Q: A tryptophan sits in a proline-rich loop near the start of this Actinobacillus phage tail protein. How does a nanobody engage that site?

The target is: MALKTLPWCPQPGYTVEEEPRRKVLNYGNGYQQRIEDGINTLLRKYSVTYKIKNNESAQFRSFMKEHGGVRAFYFKDVALGGELVKVVCTKFPRQAGKTYTIFTCEFEEVV

The starting nanobody is: QVQLQESGGGLVQAGGSLRLSCVASGRTISDDMSVWFRQAPGKERKFVAAIRDGVTSEAESVKGRFTISRDNAKNTVHLQMNSLKPEDTAVYYCHSQGYYSYDYYWGKGTQVTVSS

Backbone model:
Amino acid sequence: MALKTLPWCPQPGYTVEEEPRRKVLNYGNGYQQRIEDGINTLLRKYSVTYKIKNNESAQFRSFMKEHGGVRAFYFKDVALGGELVKVVCTKFPRQAGKTYTIFTCEFEEVV
Amino acid sequence: QVQLQESGGGLVQAGGSLRLSCVASGRTISDDMSVWFRQAPGKERKFVAAIRDGVTSEAESVKGRFTISRDNAKNTVHLQMNSLKPEDTAVYYCHSQGYYSYDYYWGKGTQVTVSS
């Protein structure tokens, strides 16, 4: 089943973090151990701003809610020449304005 | 028909300056993200700078040397390139990214060659 692509483009200047994959093992005594998760690959995290017309802000919010923070979608990374990156959105707080609603999203790349 | 036409490229000595222009026709770019990319021979196309709504972003390799700007009345985006280095040699492409992901256009590119 094909993943959806986020149909809106972000503002420029978004931040990108790259983190190695890891698993966190929890023991009953509160001790945690982190190990590499699968192949030693760097995964990206994005902090991305969207300036969405008010008449479409409900659609943007519905897109994010439909994915529930667990279902992946494609994000077009313009800084990578338009590469489609598979992400989940973990947060999408908004600030409403007169013409636009500003969504400040956090995306995490997934495999 | 939407067209992006780059100009202002050429041969320049290291330390010199060039100003690139990209004129859009068939589309108003005032609400677009305007982006400059560059591609050196045999290499992948790389981000240089972007502007949207007065907010700019530059690649680290050009920060402090290149300035992106846009003249919405002339439907034109500019790249002022100062303190040019041989590693800036590339074809420079104008890119206009609309509000929706699928709404984008590329120019044909202009060559910049920086001699040592």

A: Its CDR3 runs alongside target Pro7, Trp8 and Cys9, while CDR2 meets Gln11, Pro12 and Lys51. All structures and binding effects here are computed, not measured. Numbering is sequential along each chain, without an antibody scheme. Changes are always to the binder's best design so far, the template, and the residues they touch are the target's.

Q: What happens with Met33 to Tyr, Tyr100 to Leu and Ser101 to Ile?

A: Met33 touches Gln11, Pro12 and Val78; Tyr100 hydrogen-bonds to Glu56, and Ser101 to Leu6's backbone. The trial is predicted to diminish binding. Both bonds disappear, which may outweigh the new packing around Pro7 and Cys9.

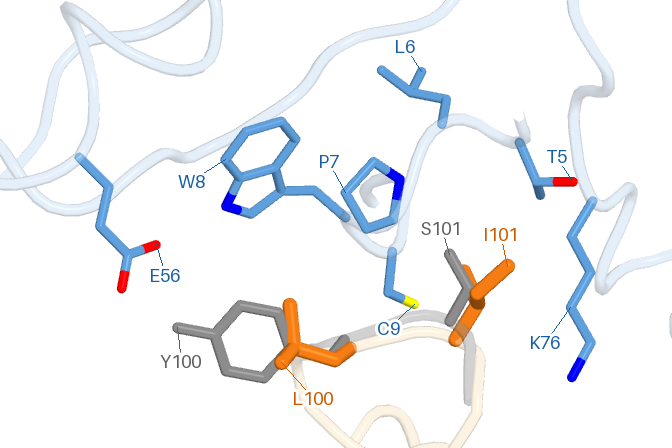
Ser101 to Ile and Tyr100 to Leu near target Pro7 and Glu56, with old side chains gray, new ones orange and target residues blue. These views use one predicted model apiece and draw its polar contacts as dashes; a bond that most other predictions lack is treated as absent in the text.

Q: And Asp53 to Pro with Gly98 to Leu?

A: Asp53 forms a salt bridge with Lys51, and Gly98 grazes Cys9. This pair is predicted to diminish binding greatly. The variant cannot be placed reliably, so contacts offer no explanation.

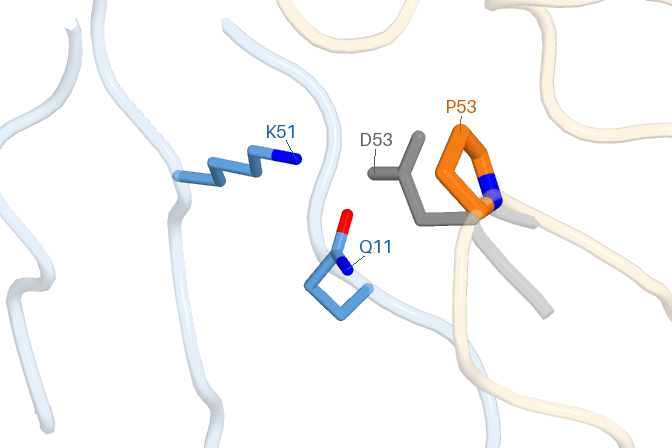
Asp53 to Pro, overlaid on the template's pose, near target Gln11 and Lys51.

Q: What about Arg52 to Leu and Ser101 to Phe?

A: Arg52 hydrogen-bonds to Cys9, Pro10 and Gln11, and Ser101 to Leu6, Pro7 and Lys76. Predicted binding is essentially unchanged. Leu52 loses the arginine's bonds, but Phe101 adds packing against Thr5 and Lys76, perhaps compensating.

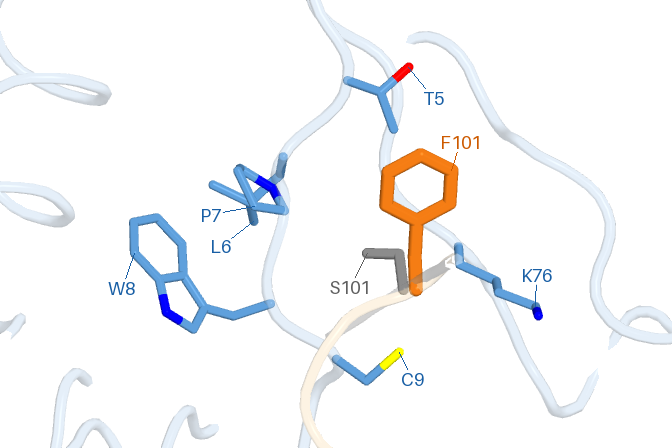
Ser101 to Phe beside target Thr5, Pro7 and Lys76.

Q: How do Gln97 to Met and Gly98 to Pro fare in CDR3?

A: Both originals lie by Cys9, and Gln97 hydrogen-bonds to Lys76. The changes are predicted to boost binding and enter the template. Met97 rests against Cys9, Lys76 and Val78, and binder Asp31 gains a salt bridge to Lys53. Methionine probably suits this largely nonpolar patch, while proline may stiffen the loop.

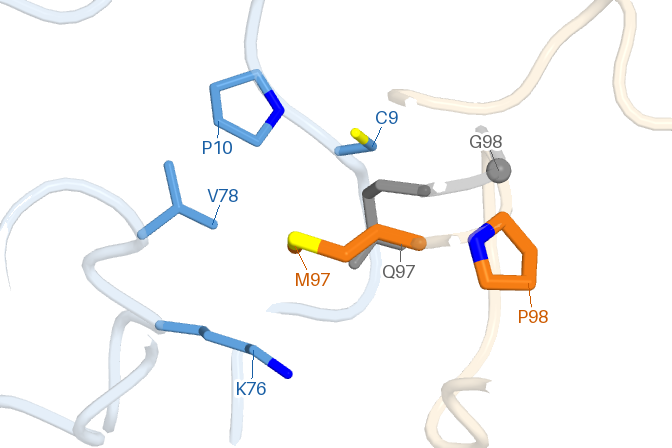
Gln97 to Met and Gly98 to Pro near target Cys9, Lys76 and Val78.

Q: What of Tyr100 to Arg with Ser101 to Gly?

A: In this template, Tyr100 touches Pro7, Trp8 and Gln59, and Ser101 pairs backbones with Pro7. The trial is predicted to boost binding, so both changes carry forward. Those contacts persist, and Arg100 adds a salt bridge to Glu56. Matching charges may help, though glycine's flexibility could contribute.

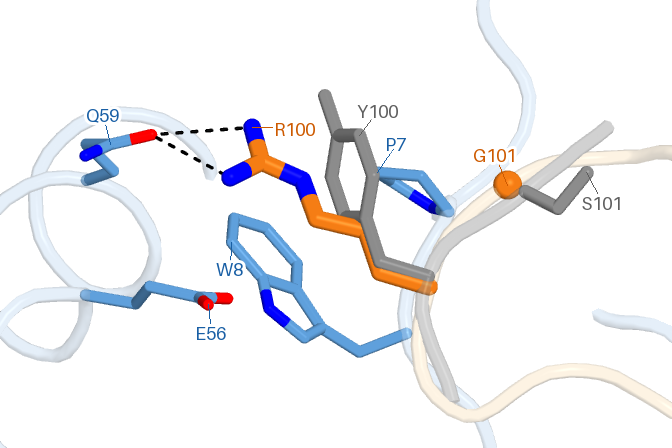
Tyr100 to Arg and Ser101 to Gly near target Pro7, Trp8 and Glu56.

Q: Next, Arg52 to Met, Asp53 to Leu and Tyr104 to Leu?

A: Arg52 contacts Gln11 and Pro12, Asp53 pairs with Lys51, and Tyr104 leans on Lys76. Together the changes are predicted to boost binding, and they join the template. Met52 meets Cys9 and Gln11, Leu53 meets Lys51 and the target's own Tyr100, and Leu104 reaches Gly82. Nonpolar packing apparently more than repays the lost salt bridge.

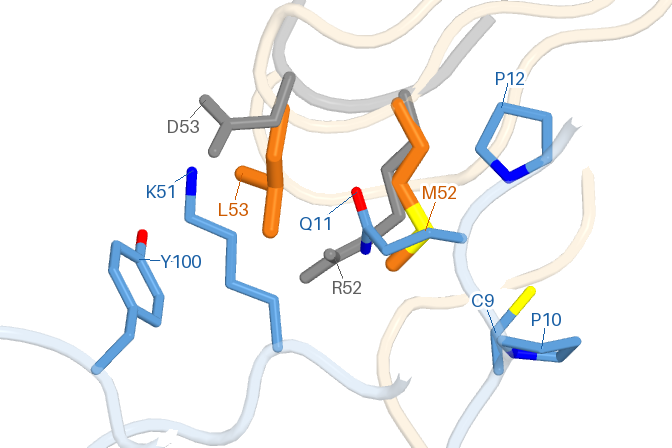
Arg52 to Met and Asp53 to Leu near target Gln11, Lys51 and Tyr100.

Q: What follows from Tyr99 to His and Arg100 to Lys?

A: Tyr99 lies against Trp8 and hydrogen-bonds to Glu56 and Lys53's backbone; Arg100 also engages Glu56. The pair is predicted to diminish binding. His99 keeps only a backbone bond to Cys9, and Lys100 makes no salt bridge, so releasing Glu56 is one plausible cost.

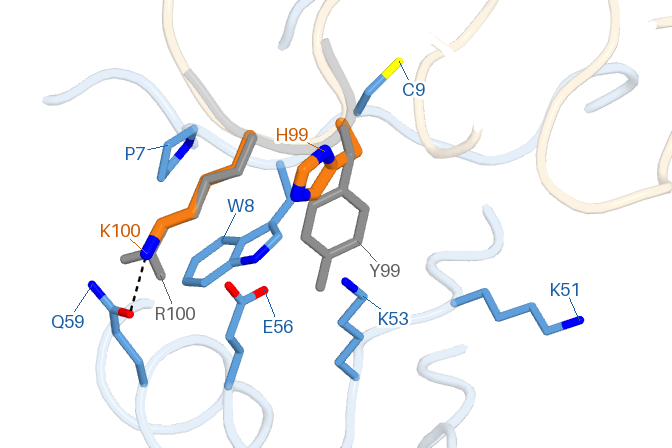
Tyr99 to His and Arg100 to Lys near target Trp8 and Glu56.

Q: And Met97 to Phe, Pro98 to Ala and Arg100 to Tyr?

A: Met97 touches Cys9, Lys76, Val78 and Gly82, Pro98 skims Cys9, and Arg100 bonds to Glu56 and Gln59. These changes are predicted to diminish binding. Tyr100 loses both bonds, Phe97 trades Lys76 for Gly81, and binder His95 and Trp106 leave Gly81, possibly displaced by the ring.

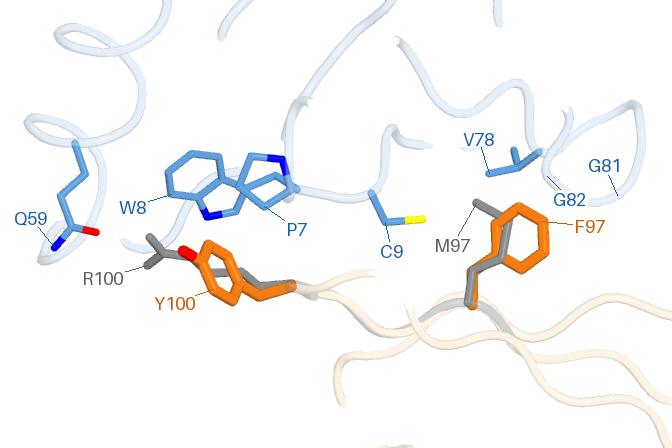
Met97 to Phe and Arg100 to Tyr near target Trp8, Val78 and Gly81.

Q: How about Tyr99 to Phe with Arg100 to Tyr?

A: Both originals contact Trp8 and Glu56. The trial is predicted to diminish binding. Neither replacement reaches Glu56, and Phe99 also loses Trp8 and the bond to Lys53, suggesting that the hydroxyl anchors the ring.

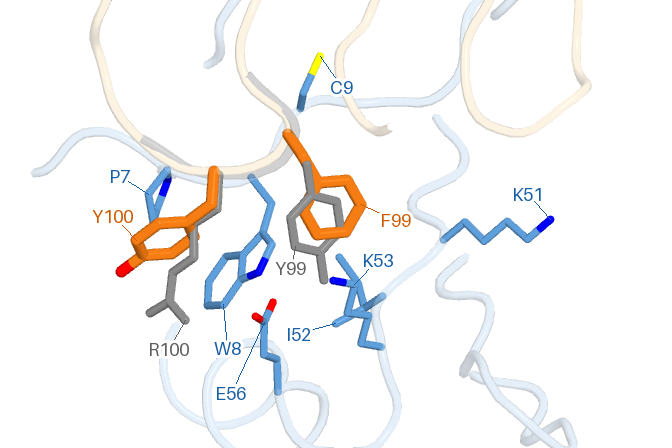
Tyr99 to Phe and Arg100 to Tyr near target Trp8, Lys53 and Glu56.

Q: In CDR2, what do Met52 to Gln and Leu53 to Asp do?

A: Met52 covers Cys9 and Gln11, and Leu53 covers target Lys51 and Tyr100. The polar pair is predicted to diminish binding. Gln52 touches only Pro12, while Asp53 restores the Lys51 salt bridge but leaves target Tyr100. Packing again seems more valuable than charge here.

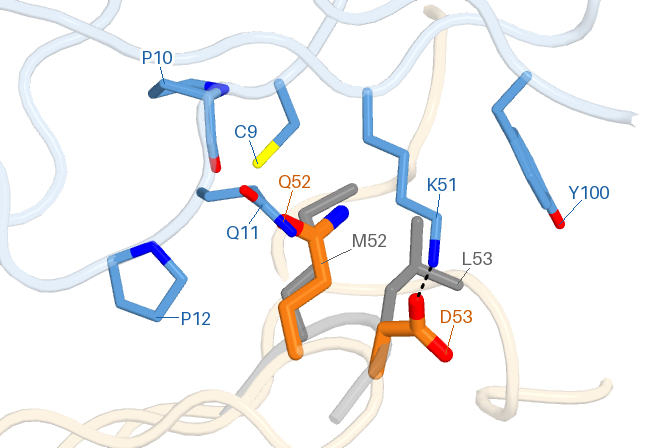
Met52 to Gln and Leu53 to Asp near target Pro12, Lys51 and Tyr100.

Q: What about Ser57 to Met and Tyr102 to Arg?

A: Ser57 sits against Pro12, and Tyr102 against Thr5 and Pro7. This combination is predicted to diminish binding. Met57 adds Gly13, but binder Ala50 loses Pro12 and Arg102 merely brushes Thr5. Either loss could be responsible.

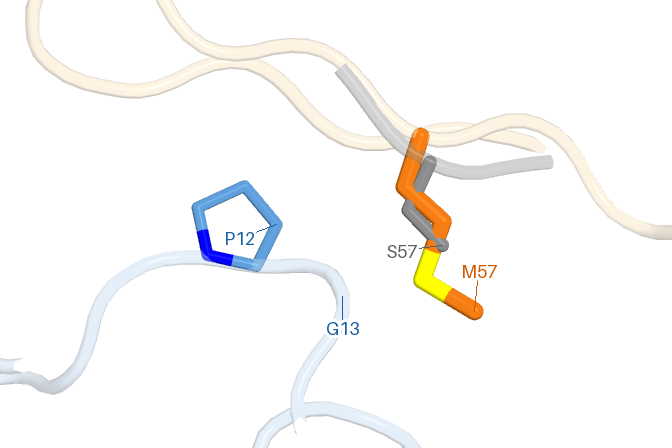
Ser57 to Met beside target Pro12 and Gly13.

Q: And Tyr99 to Gly with Arg100 to Ser?

A: Between them, the originals contact Pro7, Trp8, Cys9, Lys53, Glu56 and Gln59. Replacing them is predicted to diminish binding sharply. Little survives beyond the backbone bond to Cys9, which apparently cannot make up for the missing side chains.

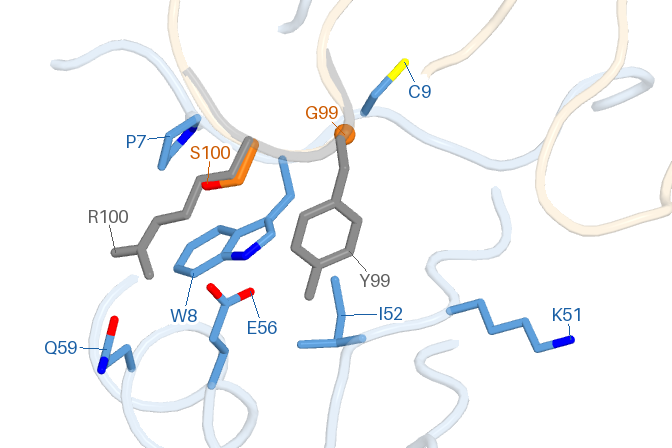
Tyr99 to Gly and Arg100 to Ser near target Trp8, Cys9 and Glu56.

Q: What comes of Gly101 to Pro and Tyr102 to Leu?

A: Gly101's backbone bonds to Pro7 and Lys76, and Tyr102 covers Thr5 and Pro7. The trial is predicted to diminish binding greatly. Pro101 touches Trp8 and Lys76 but lacks the amide hydrogen to donate to Pro7, a likely cost. Leu102 also abandons the tyrosine's contacts.

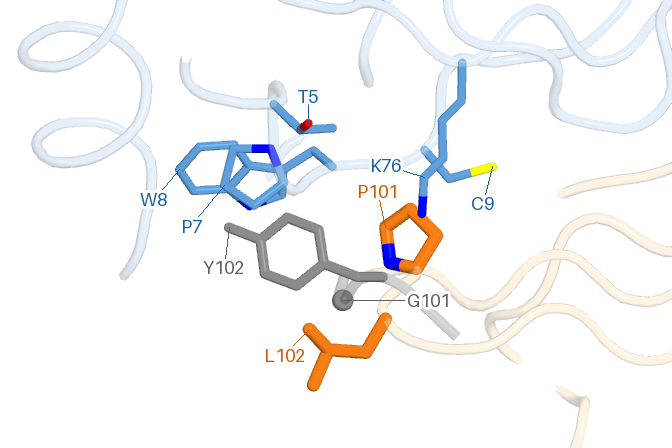
Gly101 to Pro and Tyr102 to Leu near target Thr5, Pro7 and Lys76.

Q: How do Tyr99 to Asn, Arg100 to Met and Gly101 to Asn fare?

A: Tyr99 and Arg100 hold Glu56, while Gly101 bonds to Pro7. These changes are predicted to diminish binding steeply. The Pro7 backbone bond shifts to Met100, and none of the three engages Glu56, suggesting a loop that has slipped and lost its polar anchors.

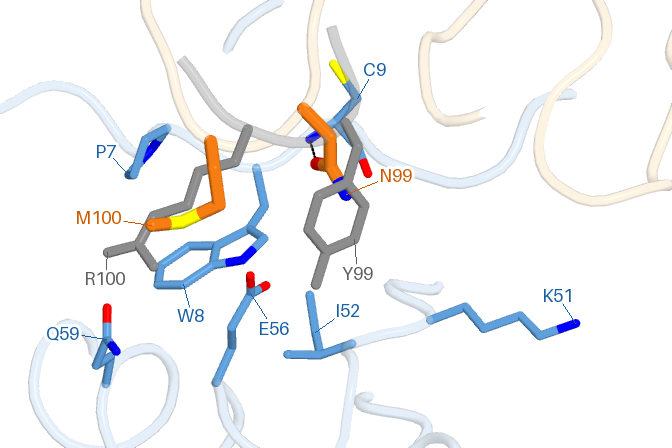
Tyr99 to Asn and Arg100 to Met near target Pro7, Trp8 and Glu56.

Q: What of Arg100 to Tyr with Tyr102 to Ser?

A: Arg100 contacts Pro7, Trp8, Glu56 and Gln59; Tyr102 contacts Thr5 and Pro7. Binding is predicted to stay about level, and the template stands. Tyr100 keeps only Pro7 and Trp8, and Ser102 has no lasting partner. The contacts don't explain this tolerance, which cautions against blaming earlier results on these positions alone.

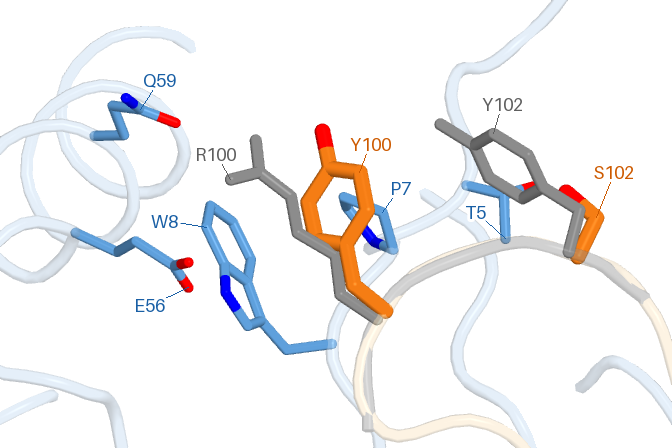
Arg100 to Tyr and Tyr102 to Ser near target Thr5, Pro7 and Trp8.

Q: And Ser57 to Gly with Tyr99 to Arg?

A: Ser57 touches Pro12, and Tyr99 sits among Trp8, Lys53 and Glu56. The pair is predicted to diminish binding. Arg99 pairs with Glu56 but approaches the positive Lys53, which loses its bridge to binder Asp31. Repulsion may contribute, as may Gly57's fainter contact with Pro12.

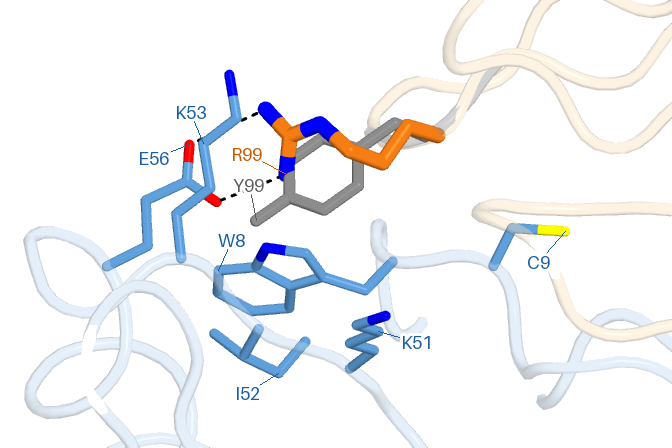
Tyr99 to Arg near target Trp8, Lys53 and Glu56.

Q: What happens with Asp31 to Glu, Met97 to Trp and Arg100 to Asp?

A: Asp31, in CDR1, pairs with Lys53, Met97 lies by Cys9 and Val78, and Arg100 pairs with Glu56. The trial is predicted to diminish binding severely. Glu31 keeps its bridge, but Asp100 probably repels Glu56. Trp97 spreads further and may push binder His95 and Leu104 off Gly81 and Gly82.

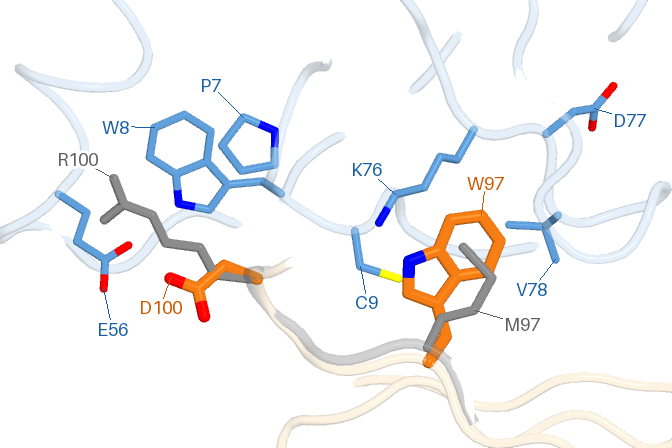
Met97 to Trp and Arg100 to Asp near target Cys9, Glu56 and Val78.

Q: Which design comes out best?

A: The template with Met52, Leu53, Met97, Pro98, Arg100, Gly101 and Leu104, which together are predicted to boost binding greatly over the start.

Its sequence is: QVQLQESGGGLVQAGGSLRLSCVASGRTISDDMSVWFRQAPGKERKFVAAIMLGVTSEAESVKGRFTISRDNAKNTVHLQMNSLKPEDTAVYYCHSMPYRGYDLYWGKGTQVTVSS

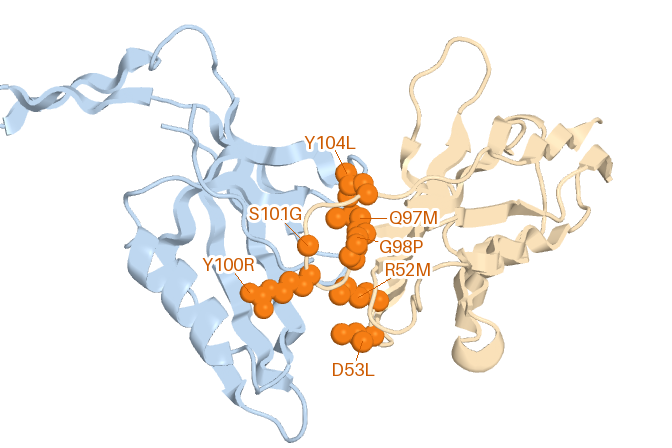
The final complex, with the target pale blue, the binder pale orange and changed side chains as orange spheres.

Q: So what does this target want from a binder?

A: The predictions favor a CDR3 whose positions 99 and 101 pair backbones with target Cys9 and Pro7. They favor tyrosine at 99, with its ring against Trp8 and hydrogen bonds to Lys53 and Glu56. Arginine at 100 complements Glu56, though tyrosine can be tolerated. Flexible nonpolar side chains suit binder positions 52, 53, 97 and 104, alongside Pro98 and Gly101.

They disfavor replacing Tyr99, an acid at 100, proline at 101, bulky rings at 97, and proline at 53 combined with leucine at 98. Since every trial combines changes, each single-position preference remains an inference.